Researcher: The target is a bacterial M67 family metallopeptidase: MIKLTKEIEQEIRREGEKSYPNECCGVLLGASDAQRVTTVARILPIDNAREQDEQYHRFVISADDFLAAERIARRQELEVVGFYHSHPDHPARPSEYDRAHALPFYSYIIVAVAARVAGAFTSWRLSPASKQFEQEDVDAS
The starting binder is a nanobody, numbered sequentially rather than by an antibody scheme: QVQLVESGGALVQPGGSLRLSCAASGFIFNVYTARWYRQAPGKEREWVAGMYVGYDVTSYEDSVKGRFTISRDDARNTVYLQMNSLKPEDTAVYYCNVFGDGTYWGQGTQVTVSS
Where does it sit?

Modeller: Every structure and binding outcome here is computed, not measured. The binder's CDR2 lies against a target helix bearing Phe66, Leu67 and Glu70. CDR1 and CDR3 meet the target's loop around Phe105, and CDR3 also reaches its Arg36 and Glu79.

Researcher: Round one pairs Arg35Asn with Ser59Leu. The binder's Arg35 forms a salt bridge with target Glu70, and Ser59 grazes Leu67. Characterise the effect on binding.

Modeller: Very unfavourable in the prediction, so the starting design remains the current lead. No reliable pose emerges. Neutral asparagine cannot replace the charge pair, a plausible cause, though the mutations are not separated.

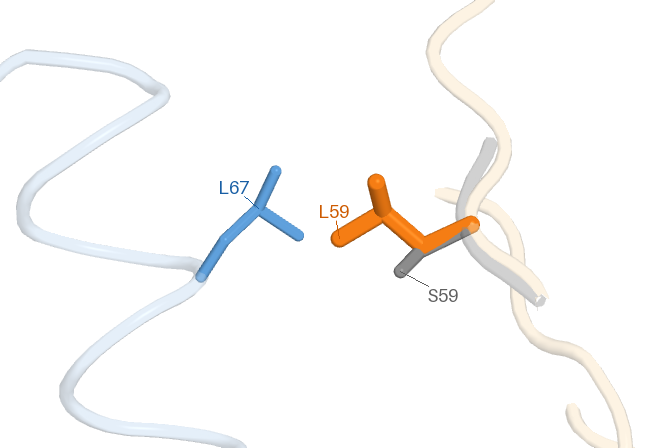
Ser59Leu near target Leu67, with the variant laid onto the earlier pose, the old side chain gray, the new one orange and target residues blue. These views use one predicted model apiece and draw its polar contacts as dashes; the description keeps to bonds found in a majority of the models.

Researcher: Suppose Gly54Tyr in CDR2 and Gly100Leu in CDR3 are introduced. These glycines only brush target Leu103 and Phe105, respectively. What happens?

Modeller: Binding is predicted to improve, and both mutations enter the current lead. Tyr54 rests against target Leu103 and Pro104, while Leu100 still only skims Phe105. The binder's Phe27 and Phe29 replace Tyr32 against Phe105, and Tyr55 gains a hydrogen bond to the target's Ile61 backbone. A ring covering nonpolar surface probably helps, but neither mutation can take sole credit.

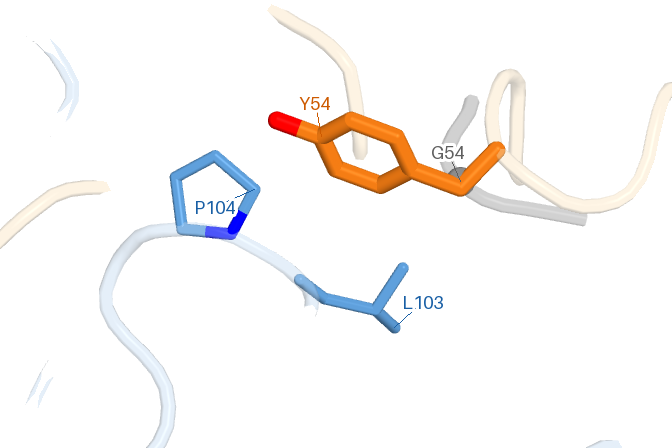
Gly54Tyr with target Leu103 and Pro104.

Researcher: The binder's Phe29 lies against target Phe105 and Pro128, and Arg35 pairs with Glu70. Will Phe29Asp plus Arg35Tyr let it engage more strongly?

Modeller: No, far less strongly, the prediction says, and no dependable pose is found. Aspartate brings charge to a greasy patch, while tyrosine gives up the salt bridge. Either could be responsible.

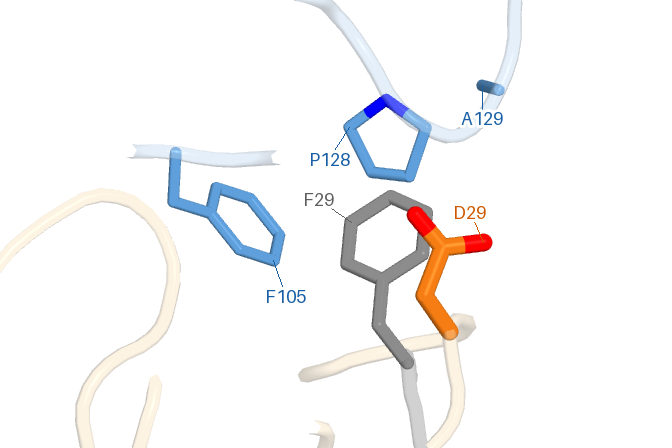
Phe29Asp with target Phe105, Pro128 and Ala129.

Researcher: The binder's Ala34, in CDR1, has no lasting contact with the target. Say whether Ala34Ile hurts or helps.

Modeller: It is predicted to hurt. Ile34 stays off the target too. The binder's Tyr32 reaches target Pro104, but Phe27 and Phe29 lose their contacts, suggesting that the added bulk shifts CDR1.

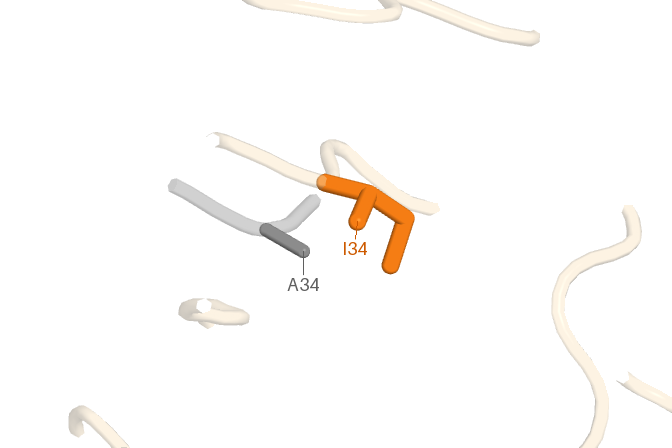
Ala34Ile, with no target residue close enough to draw.

Researcher: True or false: Arg35Gly alone, replacing the partner of target Glu70, would cost some binding.

Modeller: True, and the predicted loss is large, leaving no trustworthy pose. This isolates the binder's Arg35. Its positive charge probably anchors the interface, which also fits the asparagine and tyrosine results.

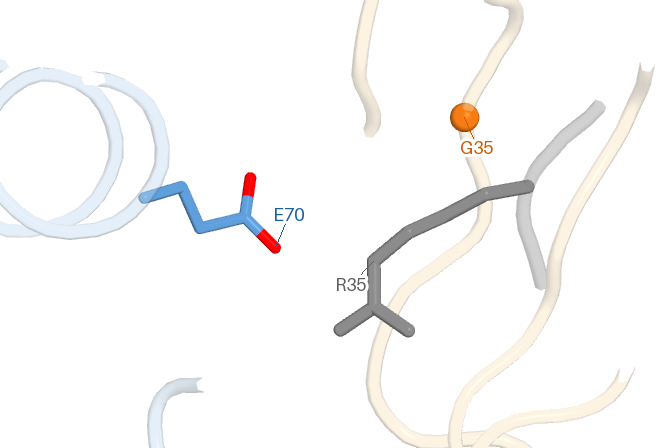
Arg35Gly with target Glu70.

Researcher: The binder's Tyr104, in CDR3, leans on target Ala34. Tell me whether Tyr104Phe affects binding.

Modeller: It seems to: predicted binding weakens. Phe104 does not hold that contact, and although the binder's Phe99 gains target Val81, Phe27 and Phe29 come away. The hydroxyl may help position the loop, but the contacts do not show how.

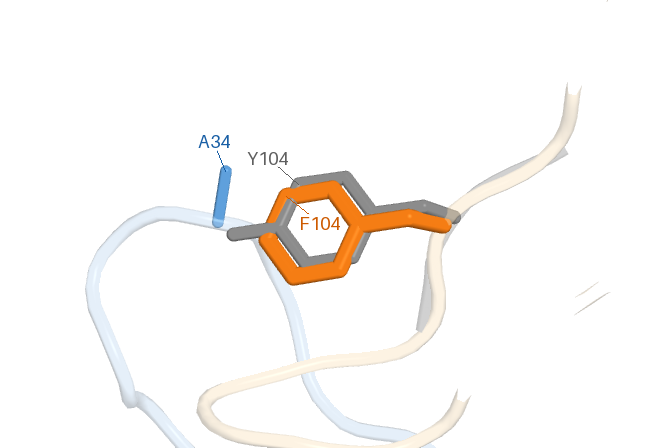
Tyr104Phe with target Ala34.

Researcher: The binder's Gly102 grazes target Ser32 and Asp33, and Thr103 hydrogen-bonds to Glu79. Characterise the effect of Gly102Leu with Thr103Tyr.

Modeller: Unfavourable: modelled binding suffers. Leu102 meets target Ala34 and Arg36, and Tyr103 lies against Glu79 but hydrogen-bonds to the Val80 backbone instead. The binder's Arg35 gains a salt bridge to Glu79, and Tyr32 replaces Phe27 at target Phe105. The contacts offer no clear reason for the decline.

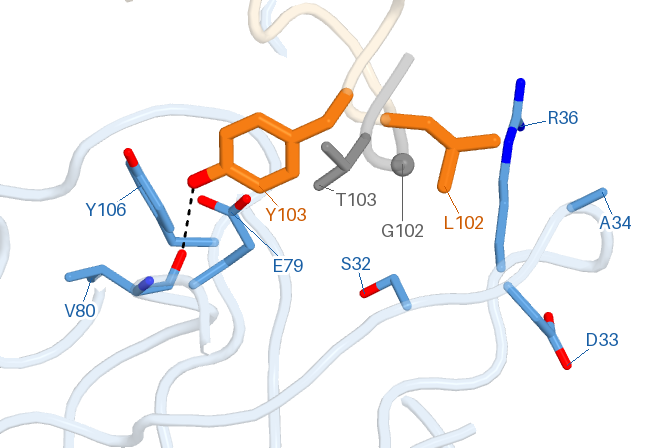
Gly102Leu and Thr103Tyr amid target Ser32, Asp33, Ala34, Arg36, Glu79 and Val80.

Researcher: Suppose Leu100Phe and Thr103Gln go in, where the binder's leucine skims target Phe105 and its threonine bonds to Glu79. What happens?

Modeller: Binding would probably weaken, by the prediction. Phe100 settles against target Phe105 and Gln103 keeps the Glu79 hydrogen bond, but the binder's Phe27 leaves Phe105. One ring may simply displace another, though the glutamine could also contribute.

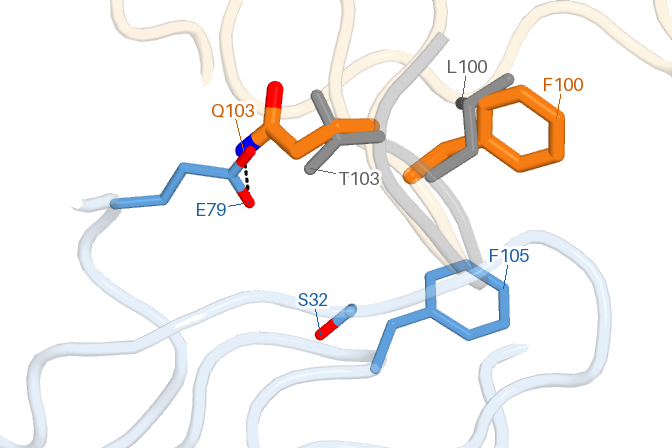
Leu100Phe and Thr103Gln with target Ser32, Glu79 and Phe105.

Researcher: The binder's Asp101 forms a salt bridge with target Arg36 and touches Phe105, while Thr103 bonds to Glu79. Will Asp101Trp with Thr103Lys give stronger engagement?

Modeller: No, weaker engagement is expected. Trp101 finds no stable partner, and Lys103 merely brushes target Ser32 rather than pairing with Glu79. The binder's Phe29 also leaves target Pro128. Losing the polar links from CDR3 is the likely cost.

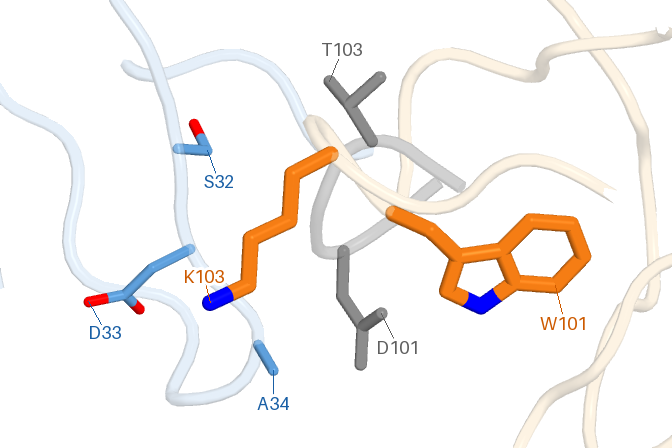
Asp101Trp and Thr103Lys near target Ser32, Asp33 and Ala34, with the old binder laid onto the new pose.

Researcher: The binder's Tyr55 nestles among target Ser62, Ala63, Phe66 and Leu103, hydrogen-bonding to the Ile61 backbone. Does Tyr55Met hurt or help?

Modeller: It hurts predicted binding. Met55 keeps only target Ala63 and Phe66. This pocket seems to suit a broad ring tipped with a hydroxyl, and methionine offers neither feature.

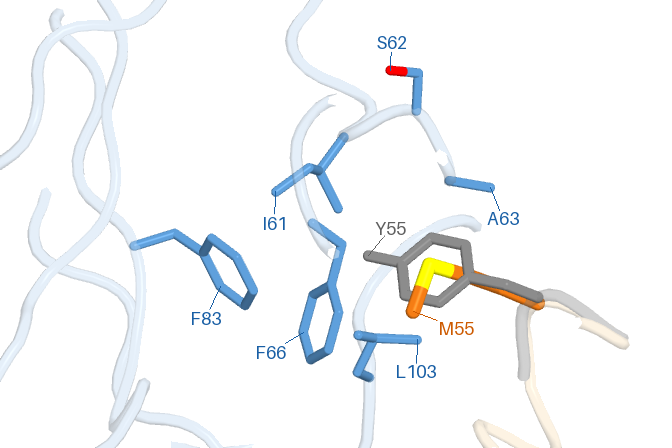
Tyr55Met with target Ile61, Ser62, Ala63, Phe66 and Leu103.

Researcher: True or false: Tyr55Met in that pocket, combined with Leu100Gly at the fringe of target Phe105, would cost binding.

Modeller: True, the model predicts a loss. Met55 now retains the tyrosine's packing partners but lacks its hydrogen bond, hinting that the bond matters. Gly100 still grazes target Phe105, where the binder's Tyr32 replaces Phe27 and Phe29. The leucine's own contribution remains unclear.

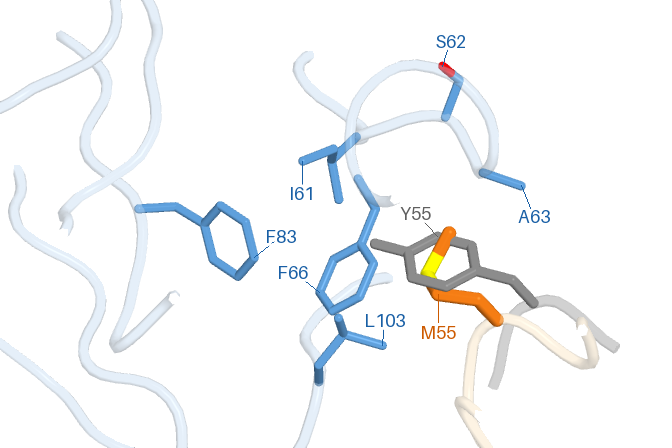
Tyr55Met among target Ile61, Ser62, Ala63, Phe66 and Leu103.

Researcher: The binder's Tyr54 covers target Leu103 and Pro104, and Asp101 pairs with Arg36. Tell me whether Tyr54Arg with Asp101Val affects binding.

Modeller: It seems to: predicted binding drops sharply, and the pose becomes uncertain. Arginine puts charge against nonpolar surface and valine cannot form the salt bridge, so either or both may be to blame.

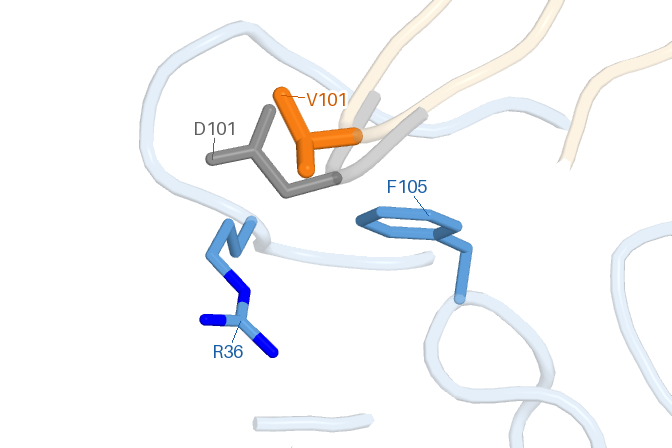
Asp101Val with target Arg36 and Phe105.

Researcher: Characterise the effect of Gly102Asn, where the binder's glycine lightly touches target Ser32 and Asp33.

Modeller: Neutral: predicted binding is about the same, so the current lead stays. Asn102 rests on target Asp33, and the binder's Arg35 and Phe99 reach Glu79. However, Tyr55 loses its backbone hydrogen bond and Phe99 leaves target Phe105. Gains and losses apparently cancel.

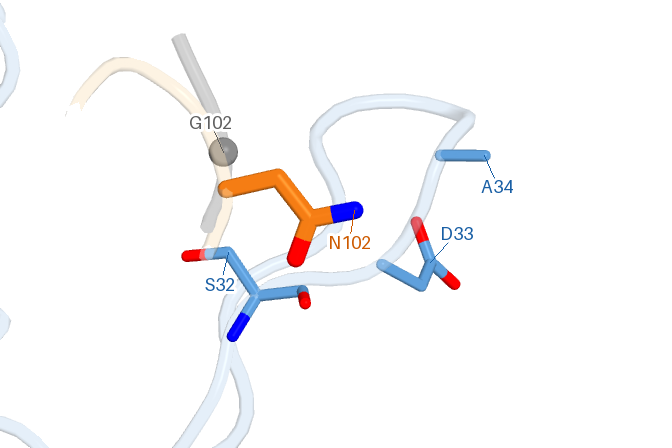
Gly102Asn with target Ser32, Asp33 and Ala34.

Researcher: Suppose Phe29Leu and Tyr104Ile replace the binder rings that touch target Phe105 and Pro128, and target Ala34, respectively. What happens?

Modeller: Binding is expected to weaken. Neither new side chain holds on to the target, though the binder's Tyr32 picks up Phe105. These shorter, branched groups may lack the rings' reach.

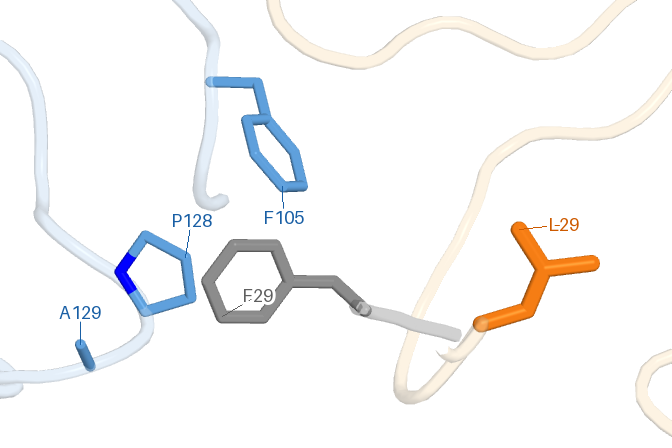
Phe29Leu with target Phe105, Pro128 and Ala129.

Researcher: The binder's Tyr52 spans target Phe66, Leu67 and Glu70, and hydrogen-bonds to that glutamate. Will Tyr52Asn let it engage more strongly?

Modeller: No, less strongly in the model. Asn52 touches only target Phe66. Contacts shuffle elsewhere, with the binder's Arg35 gaining target Glu79 and Tyr54 losing Pro104. Asparagine is probably too short to cover the helix face and reach its polar edge.

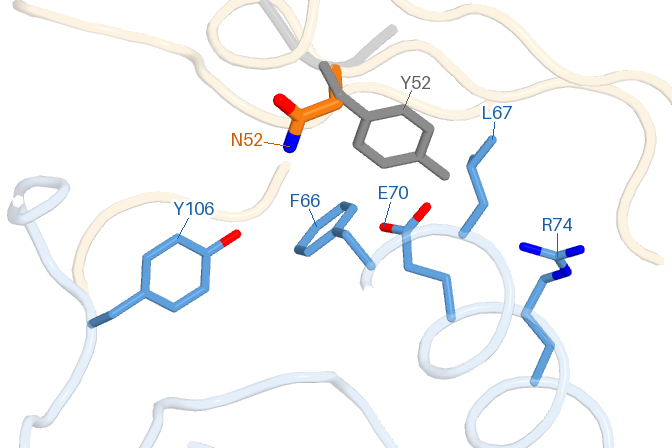
Tyr52Asn with target Phe66, Leu67, Glu70, Arg74 and Tyr106.

Researcher: Say whether Phe29Leu alone, at the ring touching target Phe105 and Pro128, hurts or helps.

Modeller: It is predicted to hurt. Leu29 again falls away from the target. The binder's Tyr55 adds packing with target Ile61, but Phe27, Tyr54 and Val57 lose Phe105, Pro104 and Leu67, respectively. Being nonpolar seems insufficient here, and the ring may help seat the wider interface.

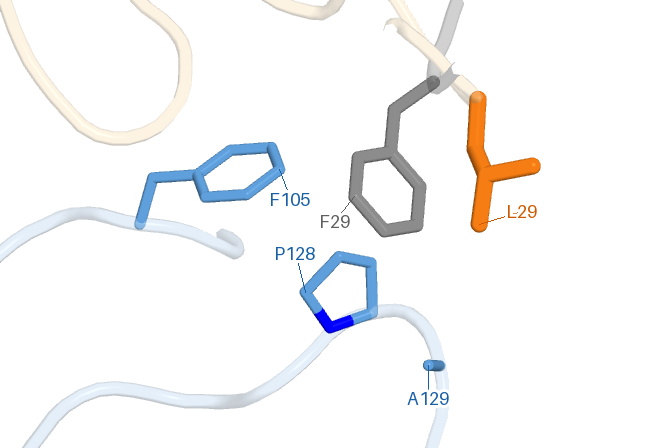
Phe29Leu beside target Phe105, Pro128 and Ala129.

Researcher: In the current lead, the binder's Tyr32 makes no consistent target contact. True or false: Tyr32Arg would cost some binding.

Modeller: False; it gains predicted binding and becomes the current lead. Arg32 lies along target Phe105 and Tyr106 and hydrogen-bonds to the Phe105 backbone. The binder's Asn30 also meets Phe105 as Phe27 and Phe29 withdraw, while Arg35 adds a salt bridge to target Glu79 and Tyr52 bonds to Arg74. Arginine's long chain and polar tip probably suit a site offering both rings and exposed backbone.

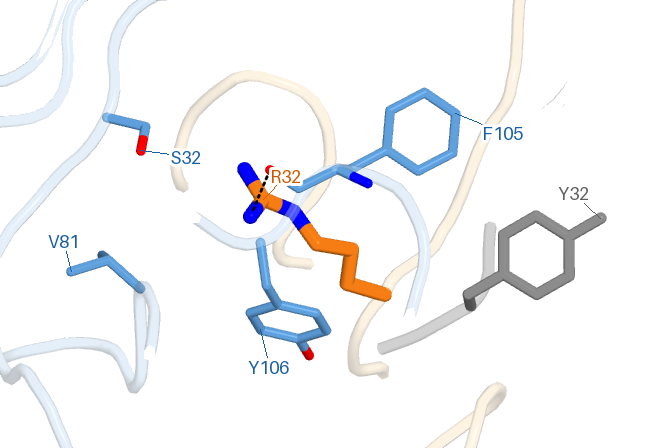
Tyr32Arg with target Ser32, Val81, Phe105 and Tyr106, with the old binder laid onto the new pose.

Researcher: Which design is best overall?

Modeller: The one carrying Tyr32Arg, Gly54Tyr and Gly100Leu, which has a confidently modelled interface and is predicted to bind far better than the start: QVQLVESGGALVQPGGSLRLSCAASGFIFNVRTARWYRQAPGKEREWVAGMYVYYDVTSYEDSVKGRFTISRDDARNTVYLQMNSLKPEDTAVYYCNVFLDGTYWGQGTQVTVSS

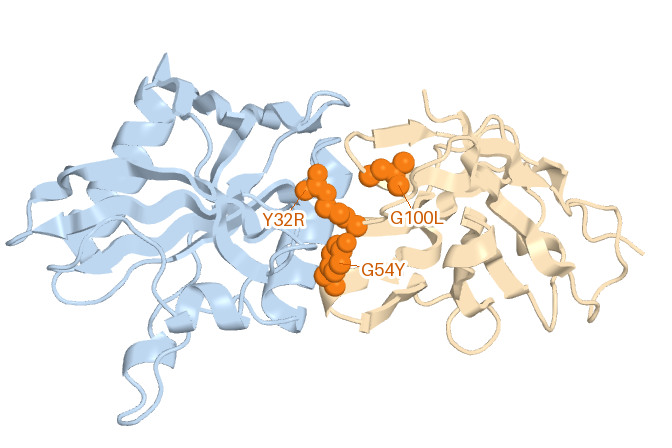
The whole final complex, with the target pale blue, the binder pale orange and side chains that differ from the start as orange spheres.

Researcher: What does this target want from a binder?

Modeller: The predictions favour arginine at binder position 35, facing target Glu70 and Glu79, and another at 32, against Phe105 and Tyr106. In CDR2 they favour tyrosines: 52 across the helix, 55 reaching the Ile61 backbone, and 54 over Leu103 and Pro104, though that one's benefit is never isolated. The binder's Trp47 and Val57 add packing against target Arg74 and Leu67. In CDR3, Phe99 supplies a ring beside target Val81, and the small, polar Thr103 bonds to Glu79.

Above all, the predictions argue against removing the binder's Arg35. They also disfavour trading Tyr52 or Tyr55 for smaller side chains, enlarging Ala34, or replacing Phe29 or Tyr104, although those last two have no steady target contact in the best design. Extra bulk at CDR3 positions 100 to 103 brings no predicted gain beyond the round that introduces Leu100, even where it makes new contacts.